Q: What surface of the copper chaperone CopZ does this antibody Fv cover?

A: It covers the loop carrying the first of CopZ's paired cysteines, the helix that follows, and neighbouring helical patches. All structures here are computed, and each effect on binding is a judgement drawn from a predicted interface, not a measurement.

Q: The target sequence is: MTKQKIKIDGMSCGHCVGKIEKAVNELEGVEKIKVKLKEAEAKIKFDETKIPLDKVMEVITELGYEASSI

The starting heavy chain (HC) and light chain (LC) are: VH: EVQLVESGGGLVKPGGSLRLSCAASGFDFSENPMHWVRQTPEKRLEWVATIVYGIGNTYFPDSVKGRFTISRDNAKNSLYLQMNSLRAEDTAVYYCARNGYDEEKGDSLDMDVWGQGTTVTVSS VL: DIVMTQTPLSLSVTPGQPASISCKSSQRLKVSNIEPDVNWYLQKPGQSPQLLIYYISNRVSGVPDRFSGSGSGTDFTLKISRVEAEDVGVYYCMQKVGSQRTFGGGTKVEIK

Backbone model:
């Protein structure tokens, strides 16, 4: 299990957080994501052998947000 | 009562600049994301800017990015739009709008209250 | 760029009859378990726009229940079950994806 922090830009409310957490938590290999709205960050716990971080960030980008590694 | 009042519209030549203001009252301004939306002479609505918390939380469509800047002064309950390098296609009525909050459902309400608008005309 | 296409451009409706307005997005979200945020606004003659429906189907408090929203993917609909004189104006859909907001071209509703 790998823990990683990422930056997420474009969030404006708790509804944005809910959409990101729903989409990412449903990915196979992701155990948990916690999004922090005001910090524009998220912490992700995932199995690196099942899913690369780049795929998680791609899902966030497909929702219309900007995701990048810290 | 929630109110938004825009001002600062006028006639300006292409390439010119104009600063719009929006005075907010009846709510806790510092807690709400704010927007500028314009309505063209053809009655199309176009979103032009959003500010959430400050300079690092501002968003624009490509059509105005780099030319327009949005800012807020929470102590004065005021929202601003600085428009530079104006073009004929920027001619519109400019509204400020807020994101509200539905306390019963806990939902964010995107652009739930709009001002009356201020007219910007960009013409030779 | 996303385009929101509204049809029809105008409606002339007998009072008490239903009306239906369609809004189509040019692009679907690629995340299959998430729908875009779609709102509906009404601009009555001489007024600023007002929010009626948010998140596709939720009525703002105080909006009559004759207004309903629905849709998924790229296709979204506003229905008015019985049009009244106070419903006259231009209706706009708006889609929010991330930070970007795109309005439809508008549908004018008039009473016959």

Numbering runs sequentially along each chain. In the first round, is LC D37S predicted to strengthen or weaken binding?

A: Predicted to weaken it. LC D37, in CDR-L1, hydrogen-bonds to target H15 and forms a salt bridge with target K19. Serine is shorter and uncharged, so it probably cannot replace that pairing, though the variant has no reliable modelled pose. The start remains the parent sequence, the best so far.

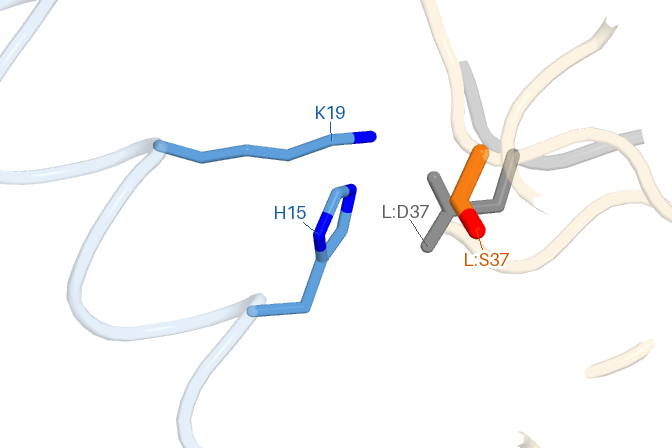
LC D37S beside target H15 and K19, with the old side chain gray, the new one orange and target residues blue. Each close-up shows one of several predicted models, with close polar atoms joined by dashes; the text counts only contacts that most of the models share.

Q: How does LC I34V+E35D look for binding?

A: Unremarkable, with predicted binding about the same, so neither is kept. In CDR-L1, valine retains isoleucine's packing against target K19, A23 and L63 but loses K22. The backbone hydrogen bond from LC 35 to target K19 also fades, suggesting these contacts are dispensable.

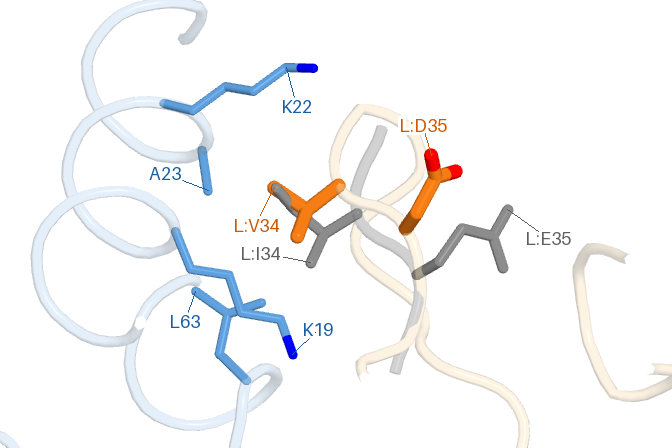
LC I34V+E35D with target K19, K22, A23 and L63.

Q: Does LC P36L+Y55V make this a weaker binder?

A: Yes, weaker by prediction, and the pair is dropped. LC Y55 in CDR-L2 rests against target H15, while LC P36 in CDR-L1 grazes target K19. Losing either the aromatic ring or proline's rigidity could be responsible, but the variant cannot be placed with confidence.

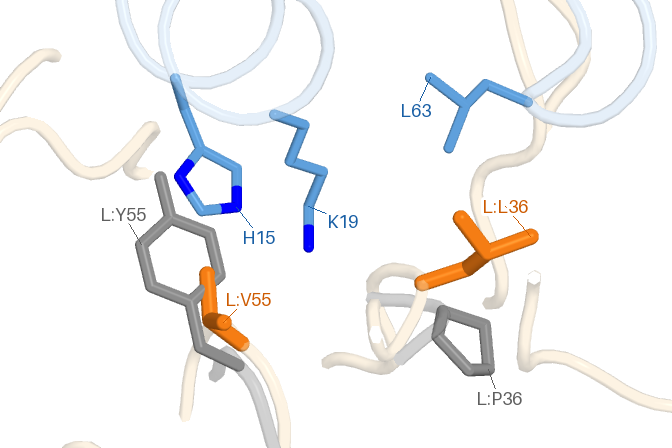
LC P36L+Y55V with target H15, K19 and L63.

Q: Is LC K30H+K96L expected to strengthen or weaken binding?

A: Expected to strengthen it greatly, and this becomes the parent sequence. LC 30 in CDR-L1 stops packing against target E62. LC 96 in CDR-L3 trades faint contacts with target S12, C16 and Y65 for faint ones with C13 and K19. Backbone hydrogen bonds from LC E35 to target K19 and LC G98 to target L63 disappear. These contacts don't explain the gain. Shedding positive charge near target K19 might help, but neither substitution can be credited alone.

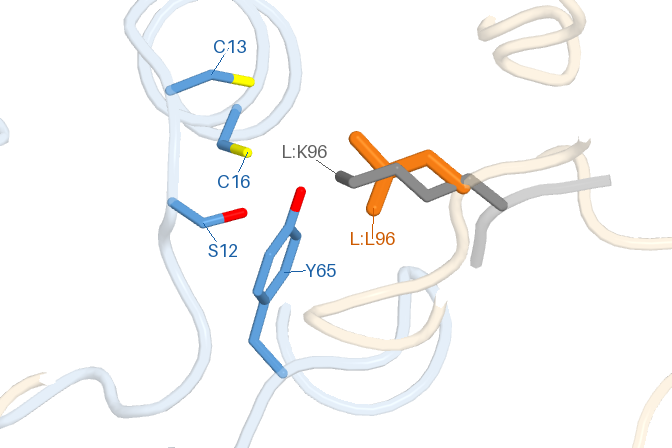
LC K96L with target S12, C13, C16 and Y65.

Q: How does HC P33T look?

A: Promising: predicted binding improves, and it is carried forward. Proline in CDR-H1 only brushes target S12, whereas threonine hydrogen-bonds to that residue's backbone. Its hydroxyl probably gives the target loop a polar partner that proline cannot offer. HC I55 also gains a backbone hydrogen bond with target K38, HC Y59 packs against target D9, and HC S108 bonds to the backbone of target G14.

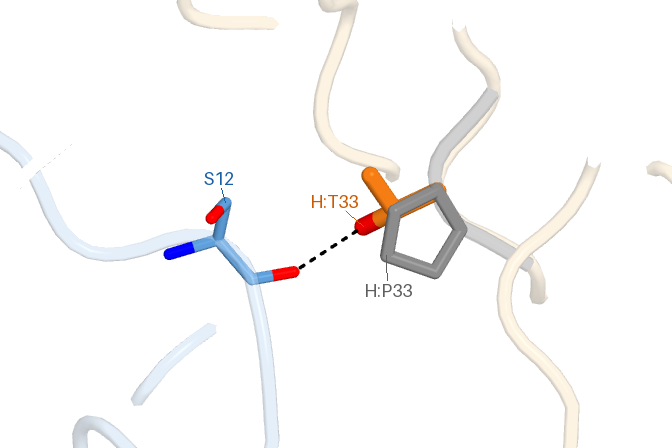
HC P33T with target S12.

Q: Does LC S99Y make the antibody a weaker binder?

A: Yes, it is predicted to be weaker, so serine stays. This CDR-L3 residue lies against target G10, with a hydrogen bond between their backbones. Tyrosine keeps the packing but loses the bond, perhaps because its bulk shifts the loop.

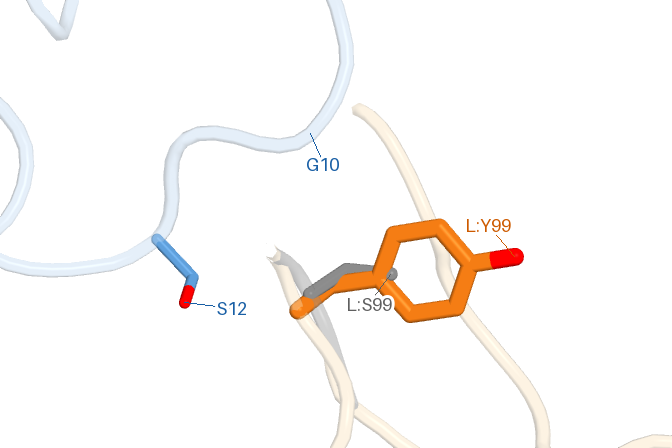
LC S99Y with target G10 and S12.

Q: Is HC Y53P predicted to strengthen or weaken binding?

A: Predicted to strengthen it, and it joins the parent sequence. The CDR-H2 tyrosine packs against target L37 and K38, while proline hardly reaches K38. However, HC V52 now meets target L37, HC T33 packs against target S12, and the HC S108 backbone bonds to target H15. The smaller, stiffer residue may let its neighbours settle closer.

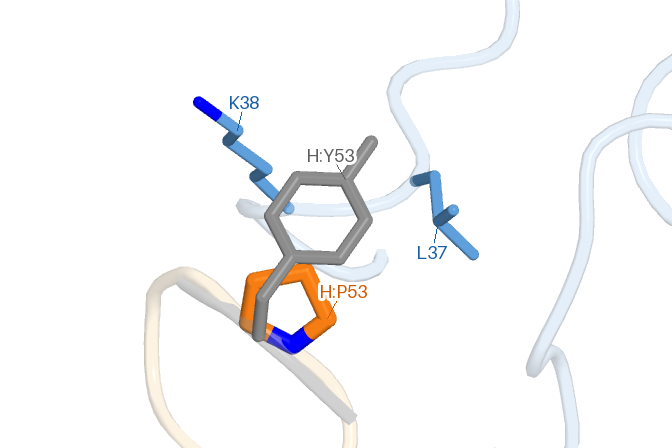
HC Y53P with target L37 and K38.

Q: How does LC G98S+S99Y look for binding?

A: Poor; modelled binding deteriorates, and neither is kept. LC S98 adds a hydrogen bond to the backbone of target G64 and packs against G64 and Y65, while LC Y99 still lies against target G10. But HC T33 and Y59 lose packing on target S12 and D9, and HC S108 loses its bond to target H15. Extra bulk in CDR-L3 may unseat the heavy chain.

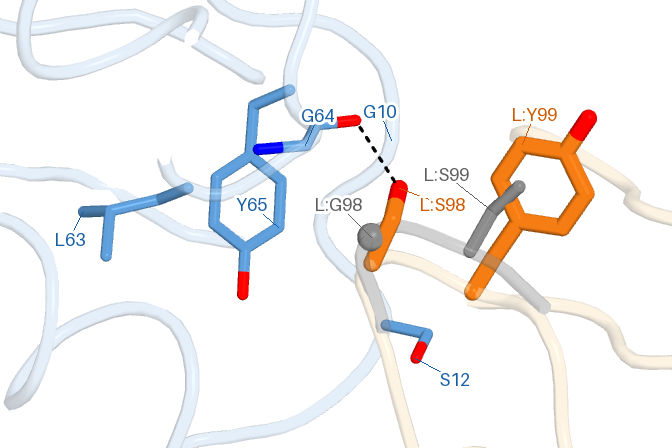
LC G98S+S99Y with target G10, S12, L63, G64 and Y65.

Q: Does LC R101Y weaken the binder?

A: No, predicted binding is essentially unchanged, and the parent sequence stands. Arginine and tyrosine both hydrogen-bond to target S12 from this CDR-L3 position. HC D110 gains packing against target C13, without clear benefit.

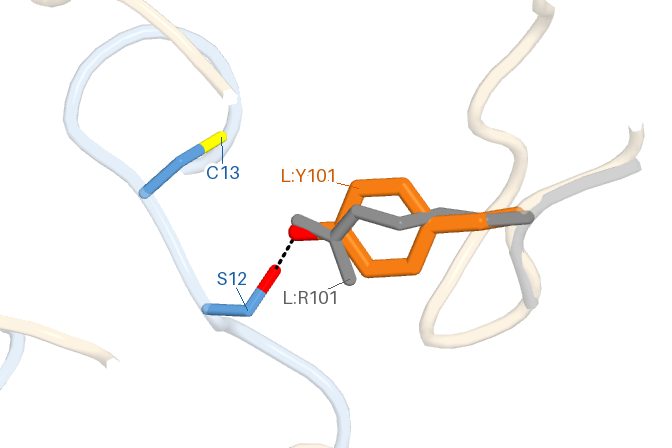
LC R101Y with target S12 and C13.

Q: Is LC S32P predicted to strengthen or weaken binding?

A: Neither; predicted binding stays about the same, so the parent sequence holds. The CDR-L1 serine has no consistent target contact, and proline merely skims target E26.

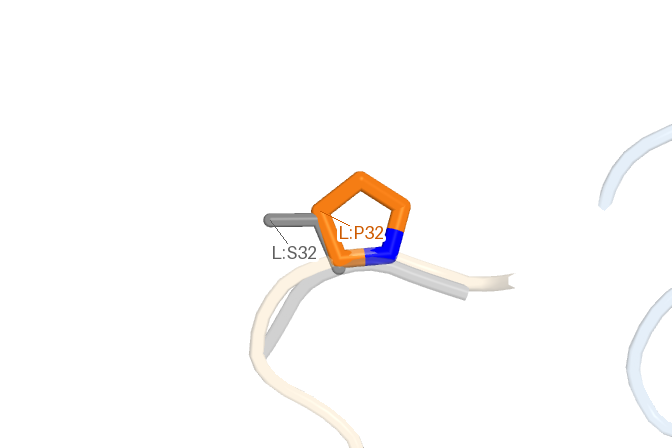
LC S32P, with no target residue near enough to draw.

Q: How do they look together, as LC S32P+R101Y?

A: Favourable: computed binding improves, and both are carried forward. Their own contacts match those in the separate rounds, and HC D110 again meets target C13. LC Y55 now also packs against target K19, while HC S108 loses packing on target G14. Small effects may be adding up, though the contacts don't settle why.

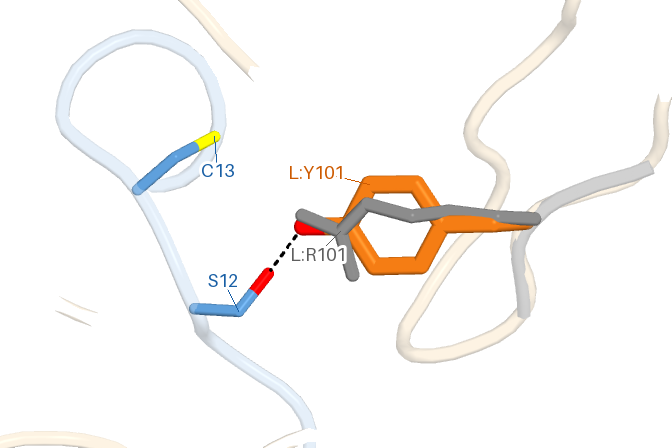
LC R101Y with target S12 and C13.

Q: Does HC I55G+S108D make this a weaker binder?

A: Yes, far weaker by prediction, and both are discarded. In CDR-H2, glycine loses isoleucine's packing against target E39 and the backbone bond with target K38. In CDR-H3, aspartate hydrogen-bonds to the backbone of target G14 and H15, and LC D37 regains target H15. Yet HC Y59, N99 and D110 lose contacts with target D9, S12 and C13, respectively. A looser CDR-H2 or the added charge could be the cause.

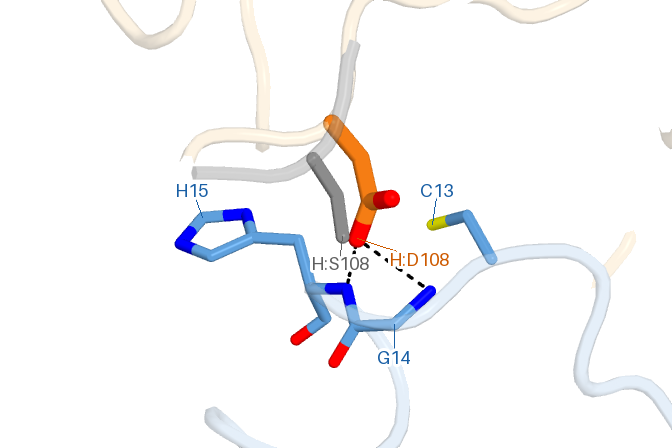
HC S108D with target C13, G14 and H15.

Q: Should LC V97L strengthen or weaken binding?

A: Neither; predicted binding holds about level, and valine stays. Both side chains sit at the fringe of target L63, so the extra carbon in CDR-L3 apparently finds little to grip.

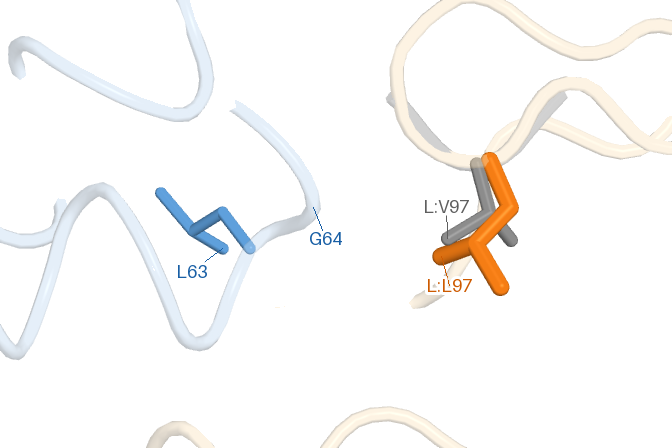
LC V97L with target L63 and G64.

Q: How does LC N33R look?

A: Unremarkable, with computed binding much the same, so it is not kept. Arginine preserves the CDR-L1 backbone bond to target K22 and adds a salt bridge with target E26. Surface salt bridges compete with water, which may explain the lack of gain.

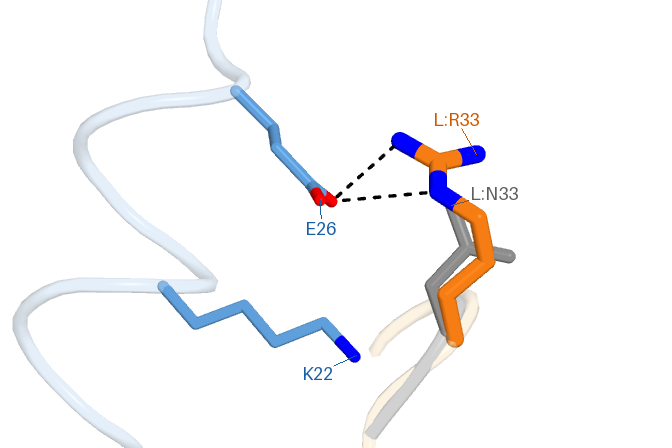
LC N33R with target K22 and E26.

Q: Does LC N33Q+G98Q weaken the binder?

A: Yes, predicted binding falls sharply, and the pair is rejected. LC Q33 loses the backbone bond to target K22, and LC Q98 presses against target G64. Although LC D37 re-engages target H15 and K19, HC Y59 lets go of target D9 and HC S108 loses its bond to target H15. Crowding at LC 98 would fit the earlier serine variant too, but neither round isolates that position.

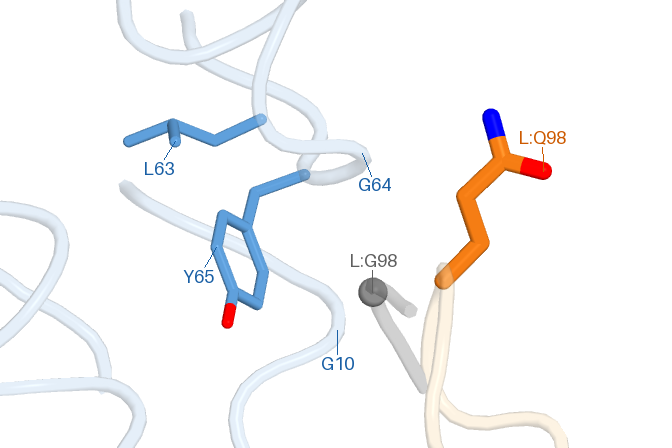
LC G98Q with target G10, L63, G64 and Y65.

Q: Is LC L29T predicted to strengthen or weaken binding?

A: Neither; the prediction hardly moves, and leucine stays. This CDR-L1 residue only grazes target E62 and L63, so threonine's lack of lasting contact probably costs little.

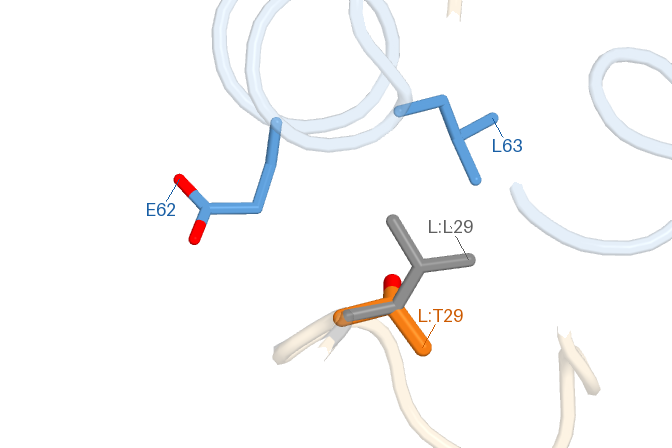
LC L29T with target E62 and L63.

Q: Which design ranks highest overall?

A: The one carrying HC P33T+Y53P and LC K30H+S32P+K96L+R101Y. Its predicted binding is far better than the start's, and its interface is confidently modelled. Its sequence is: VH: EVQLVESGGGLVKPGGSLRLSCAASGFDFSENTMHWVRQTPEKRLEWVATIVPGIGNTYFPDSVKGRFTISRDNAKNSLYLQMNSLRAEDTAVYYCARNGYDEEKGDSLDMDVWGQGTTVTVSS VL: DIVMTQTPLSLSVTPGQPASISCKSSQRLHVPNIEPDVNWYLQKPGQSPQLLIYYISNRVSGVPDRFSGSGSGTDFTLKISRVEAEDVGVYYCMQLVGSQYTFGGGTKVEIK

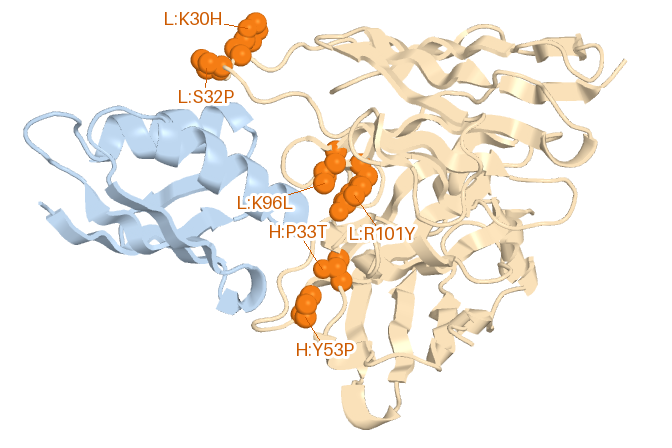
The whole final complex, with the target pale blue, the binder pale orange and side chains that differ from the start as orange spheres.

Q: What does CopZ want from a binder?

A: Around target D9 to C13, the predictions favor closely fitting hydrogen-bonding residues. HC T33, HC N99 and LC Y101 bond to target S12, HC N57 and Y59 to target D9, and a small LC S99 pairs backbones with target G10. Nearby, they favor hydrophobic HC V52 and I55 against target L37 and E39, a compact proline at HC 53, and acidic HC E31 opposite target K38.

Across the target's helices, they favor aromatic LC Y54 and Y55 on H15 and aliphatic LC V31 and I34 on L63, with histidine and leucine jointly preferred to lysines at LC 30 and 96. They disfavor the variants that add bulk at LC 98 or 99, the pairs LC P36L+Y55V and HC I55G+S108D, and, at least in the starting design, serine at LC 37. New contacts are not predicted to pay off when the hold on the cysteine-bearing loop and its flanks loosens in exchange.